Engineer: How does a nanobody grip a site that mixes acidic side chains, exposed backbone and nonpolar patches across helices and loops? The target is UPF0223 protein GCM10007971_20360, from Bacilli.

Target: MSYSYPIDETWSQQEIVDVVNFFNLIEQAYENQVRRDDIIALYRRFKEIVPSKSEEKQLFATFTKASGYAPYPVVKQARNPEVKNIRM

Starting nanobody: EVQLVESGGGLVQPGGSLRLSCAASGFTFSRRSMSWVRQAPGKGLEWIGRINGRGATLYNPSLESLVTISRDNSKNTLYLQMNSLRAEDTATYYCARPDGNTGALDLIKGLGVWGQGTTVTVSS

This is the structural model for those sequences.
Amino acid sequence: MSYSYPIDETWSQQEIVDVVNFFNLIEQAYENQVRRDDIIALYRRFKEIVPSKSEEKQLFATFTKASGYAPYPVVKQARNPEVKNIRM
Amino acid sequence: EVQLVESGGGLVQPGGSLRLSCAASGFTFSRRSMSWVRQAPGKGLEWIGRINGRGATLYNPSLESLVTISRDNSKNTLYLQMNSLRAEDTATYYCARPDGNTGALDLIKGLGVWGQGTTVTVSS
């Protein structure tokens, strides 16, 4: 079964790119290493596009089911300002 | 040193099937996403798909019905199964490993380690 990043067809092309980049960064946190600042920047942009907590929860669950990677632990680590890099 | 070596290419008739292999060494293969990319003669690079470290796949929608990507982490080997091959599938096929935080929609630009390629020719 293939997976795709969860997207909303009502988003602009730039909004789709920004959300997909956020999820790609989540995958990289598990597979390699990412900068905390990059996660914070892309998550902030994600929240501008998806302000609803209910919709965010659904998108994160869809992504986890499809990819095997959970976004919340990465976002939680990124809120710690003493962390420079995140490697799950 | 990090190395990717493709194999399994050759001549195949239209409608046929072929499985390509990519032997990986020099890194922790089981943790890393891997991609397949092809280049038809005289054409640009076309991304085929990728498989992440947990085995989940993502495909170019135009090719999804023709290809299956899999991996065997115990053998450090990536596979591309191709079915119902057509003349337009004639190309050099590369396996590649992502190395950076490039934009997800440009899945080729972020590929930093490449194999030398294996050539598939689909002809009557």

Analyst: Every structure and outcome here is computed rather than measured. Numbering runs sequentially along each chain, without an antibody scheme. Mutations are in the binder, and each variant is compared with the working design, the best so far.

Engineer: Is S33D, in CDR1, harmful or helpful to the complex?

Analyst: Harmful, by prediction. The serine hydrogen-bonds to target E31 through both backbone and side chain. The variant has no reliable placement, but aspartate would plausibly repel that glutamate.

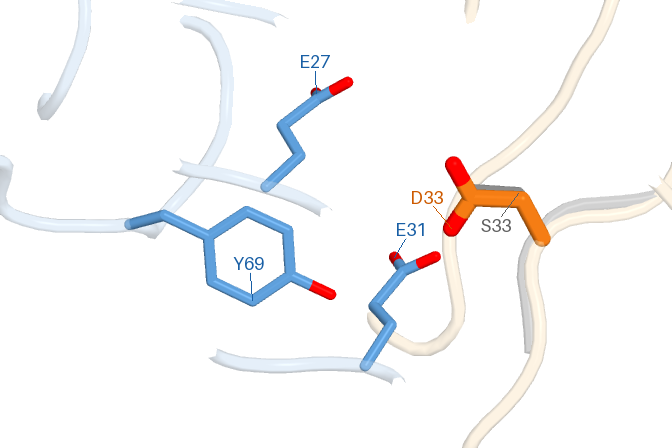
S33D overlaid on the earlier pose, with the old side chain gray, the new one orange, and target E27, E31 and Y69 blue. These views use one predicted model apiece and draw its polar contacts as dashes; the description keeps to bonds found in a majority of the models.

Engineer: Is the CDR2 variant G53A predicted to be the better binder?

Analyst: No, predicted worse. The glycine backbone hydrogen-bonds to target E31 and Y69. With alanine the binding arrangement is uncertain; a methyl group may crowd or distort this turn.

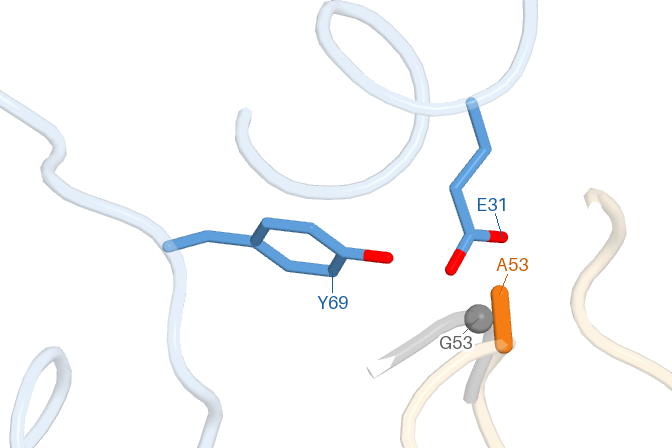
G53A beside target E31 and Y69.

Engineer: Any binding benefit from R31T+A56T, in CDR1 and CDR2?

Analyst: None, it's a predicted liability. Binder R31 hydrogen-bonds to the backbone of target Y30, while A56 rests against target Y3 and S67. The threonines' contacts are unresolved, and neither can be blamed alone.

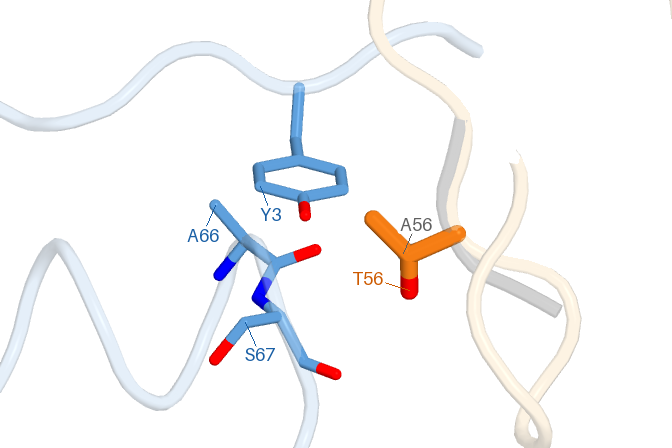
A56T overlaid on the earlier pose, with target Y3, A66 and S67.

Engineer: Does R31M+N101K, in CDR1 and CDR3, help or harm?

Analyst: It's predicted to harm. Methionine removes a positive charge near target R87, but cannot donate arginine's hydrogen bond. Lysine adds a charge where binder N101 meets the nonpolar target L25. Either could matter, and no dependable structure emerges.

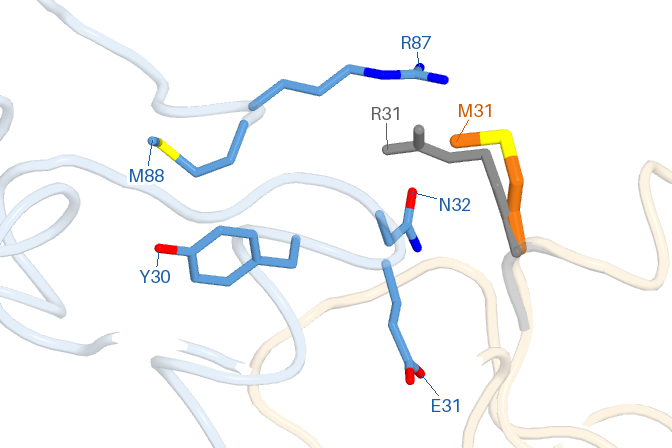
R31M overlaid on the earlier pose, near target Y30 and R87.

Engineer: Is S33H expected to bind better?

Analyst: No, predicted worse, with no settled pose. Histidine is not acidic, so repulsion cannot explain both substitutions here. Serine's small hydroxyl probably fits target E31 particularly well.

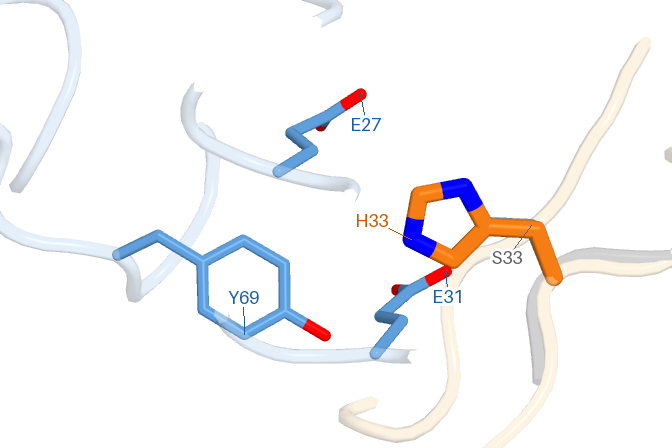
S33H overlaid on the earlier pose, with target E27, E31 and Y69.

Engineer: Any benefit from S33D+Y59F?

Analyst: None, a predicted liability with uncertain geometry. Y59, in CDR2, lies against target S2, and phenylalanine removes its hydroxyl. S33D is already unfavorable alone, so this says little about Y59F.

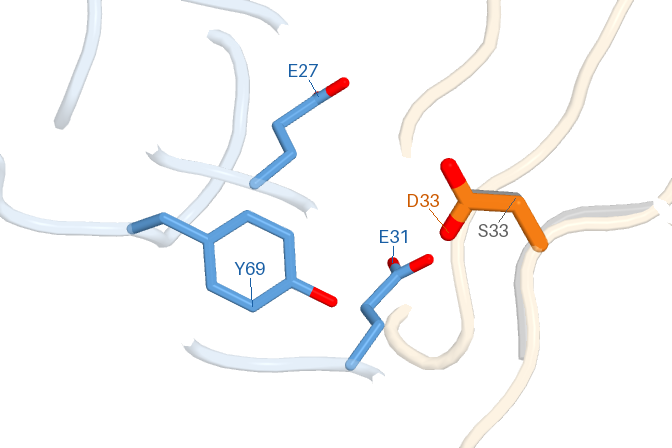
S33D from this pair, overlaid on the earlier pose near target E27, E31 and Y69.

Engineer: Is Y59L harmful or helpful?

Analyst: Neither; the prediction is roughly neutral. Leucine only grazes target S2, suggesting that tyrosine's fuller contact contributes little. The starting sequence remains the working design.

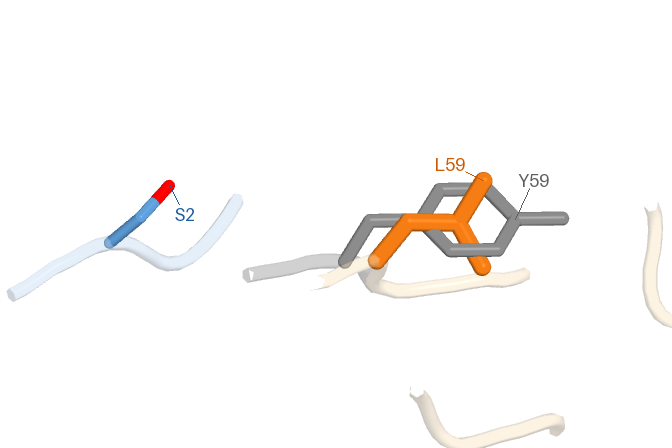
Y59L beside target S2.

Engineer: Is R54D, in CDR2, the better binder?

Analyst: No, predicted worse. Arginine hydrogen-bonds to the backbone of target G68 and leans on target Y69. The variant cannot be placed reliably, but aspartate probably lacks the reach and donor groups for that role.

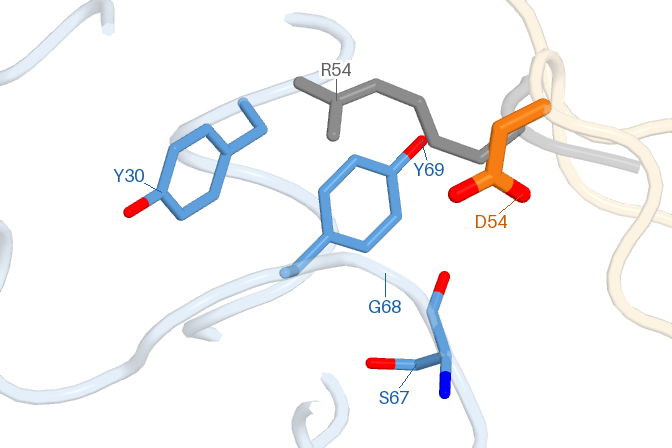
R54D overlaid on the earlier pose, near target G68 and Y69.

Engineer: Any benefit from P98T+G103Y, in CDR3?

Analyst: Yes, a predicted benefit, and both join the working design. Threonine brushes target Q28, where proline has no steady contact. Tyrosine settles against target N21, which glycine hardly reaches. Binder N52 also gains a hydrogen bond to target E27, and binder A104 meets target V17. Better coverage of the helix may explain the gain, though neither mutation is isolated.

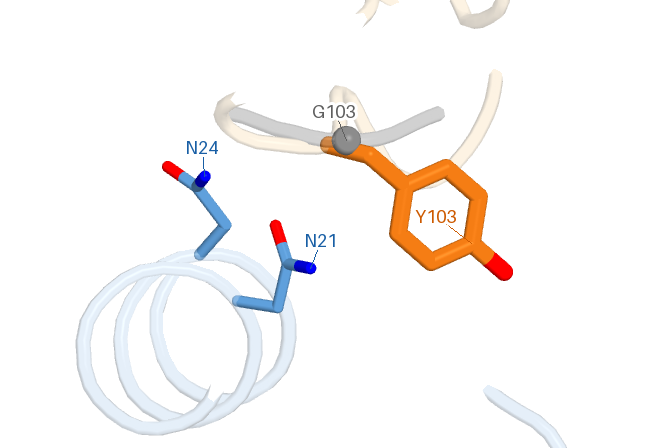
G103Y with target N21 and N24.

Engineer: Does T102S+A104T, in the same loop, help or harm?

Analyst: The prediction is harmful. The T102 backbone hydrogen-bonds to target N24, while A104 nestles against target V17 and V20, its backbone bonding to target N21. The new contacts are uncertain. Trimming one side chain or enlarging the other may unseat the loop.

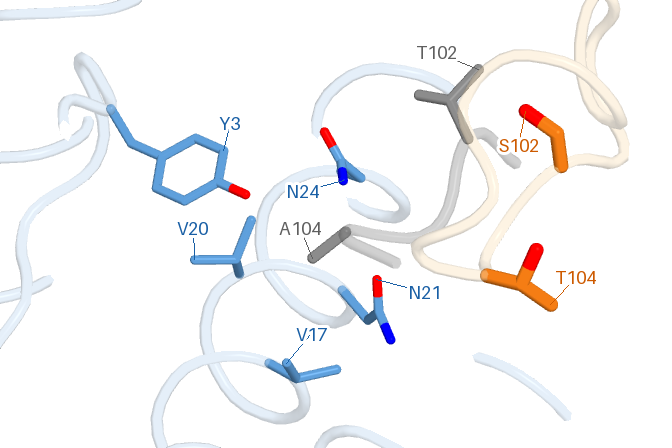
T102S+A104T overlaid on the earlier pose, with target V17, V20, N21 and N24.

Engineer: Is L107Y, also in CDR3, predicted to bind better?

Analyst: Yes, predicted better, so it is kept. Leucine has no steady partner, whereas tyrosine lightly contacts target Y5. Binder T102 loses its backbone bond to target N24, so the contacts don't readily explain the gain.

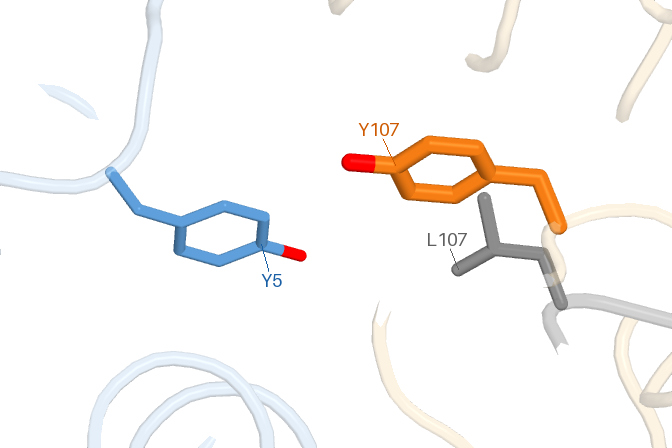
L107Y beside target Y5.

Engineer: Any benefit from R50K, in CDR2?

Analyst: Yes, a predicted benefit, and it carries forward. Lysine keeps the salt bridge to target E27 and gives up arginine's hydrogen bond to target Y5. A slimmer cation may fit this space more easily.

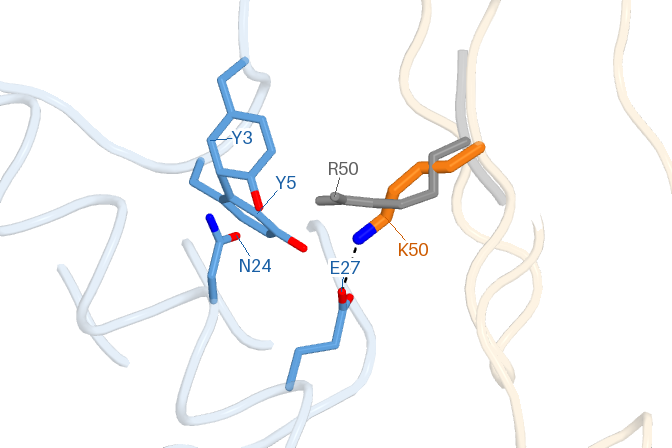
R50K among target Y3, Y5, N24 and E27.

Engineer: Is the CDR2 pair A56W+Y59L harmful or helpful?

Analyst: Very harmful, by prediction. Alanine sits against target S67, while tryptophan spreads over target M1, Y3, K65, A66 and S67. Position 59 loses its faint contact with target S2, and binder R54 stops resting on target G68, although T102 regains its bond to target N24. Y59L is neutral in the starting design, which casts suspicion on tryptophan's bulk without proving it responsible.

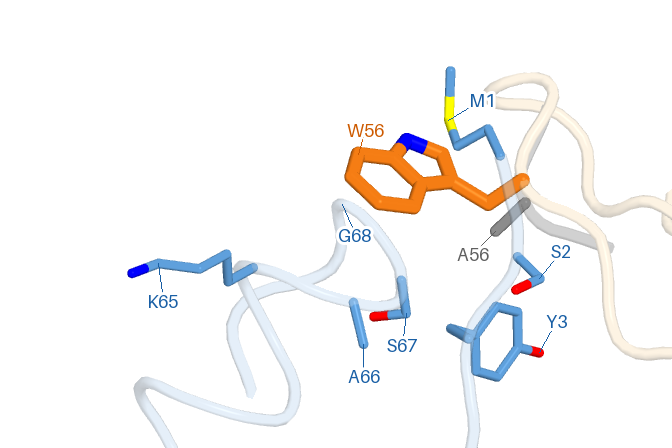
A56W with target M1, Y3 and K65 through G68.

Engineer: Is N52T+L58I, also in CDR2, the better binder?

Analyst: No, predicted far worse. Asparagine hydrogen-bonds to target E27 and the S67 backbone, and contacts target Y69. Threonine trades all that for contact with target Y3. Isoleucine keeps leucine's contact with target Y3 and adds Y5, while binder D99 loses a backbone bond to target Q28. The lost polar bonds may outweigh the new packing, but the mutations' effects aren't separated.

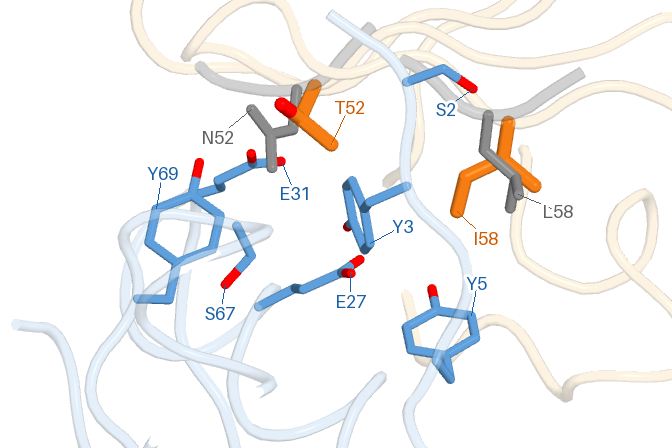
N52T+L58I with target Y3, Y5, E27, S67 and Y69.

Engineer: Any benefit from R32Y, in CDR1?

Analyst: None, it's a large predicted liability. Arginine bonds to the backbone of target E31 and lies along target N32; tyrosine merely skims that glutamate. Binder D99 again loses its bond to target Q28, though Y59 gains contact with target S2. A rigid ring may be unable to follow arginine's path.

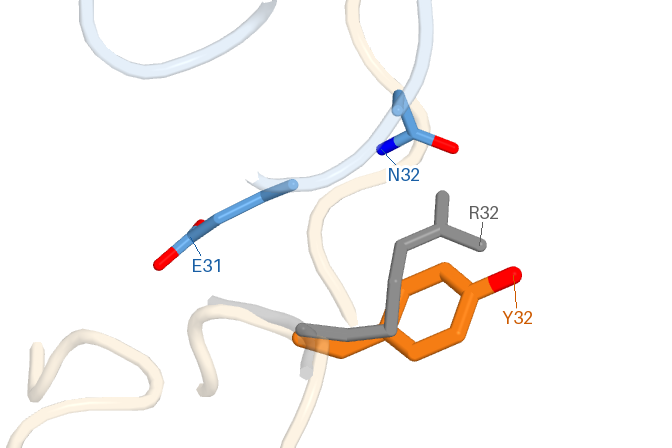
R32Y beside target E31 and N32.

Engineer: Is N101G, in CDR3, harmful or helpful?

Analyst: Helpful, by prediction, and it is kept. Asparagine makes only glancing contact with target L25, Q28 and D38, as glycine does with target N24 and L25. Binder K50 gains a hydrogen bond to target Y3, and binder T102 and Y103 settle onto target N21 and N24, respectively. Binder R32 loses its bond to target E31, and D99 its bonds to target Q28 and N32. Glycine's flexibility may let the loop seat better.

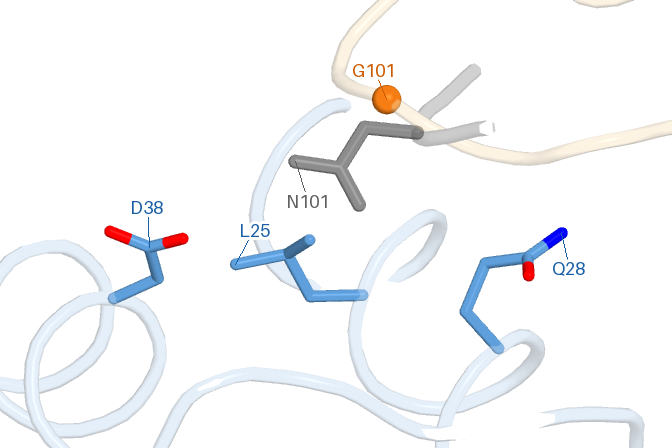
N101G with target L25, Q28 and D38.

Engineer: Which design is best overall?

Analyst: The one carrying R50K+P98T+N101G+G103Y+L107Y. It is predicted to be far better than the start, with a confidently modelled interface.

Final nanobody: EVQLVESGGGLVQPGGSLRLSCAASGFTFSRRSMSWVRQAPGKGLEWIGKINGRGATLYNPSLESLVTISRDNSKNTLYLQMNSLRAEDTATYYCARTDGGTYALDYIKGLGVWGQGTTVTVSS

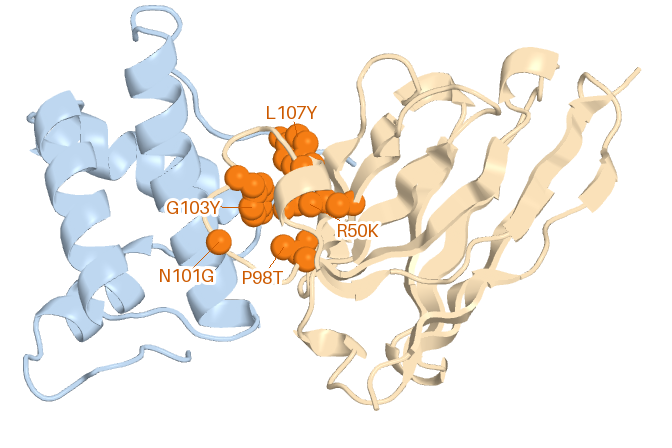
The final complex, with the target pale blue, the binder pale orange and side chains that differ from the start as orange spheres.

Engineer: What does this target want from a binder?

Analyst: At target E27 and E31, the predictions favor a close polar fit: lysine at binder position 50 for the salt bridge, serine at 33 and glycine at 53. They also favor keeping binder N52 and R54, which bond to the target backbone at S67 and G68, and R32 against target N32. Binder R31 and T57 add hydrogen bonds to the target backbone, while A56 and L58 cover target Y3.

Along the target helix from V17 to L25, they favor a CDR3 with glycine at 101, retained T102 and A104, and Y103 together with T98. Nearby, binder L105 and Y107 provide nonpolar and aromatic surfaces for target Y5, while binder position 59 tolerates leucine.

The predictions disfavor aspartate at binder 33 or 54, histidine at 33, tyrosine at 32 and even alanine at 53. Larger residues at 56 or 104 are suspect too, though that evidence comes only from paired mutations.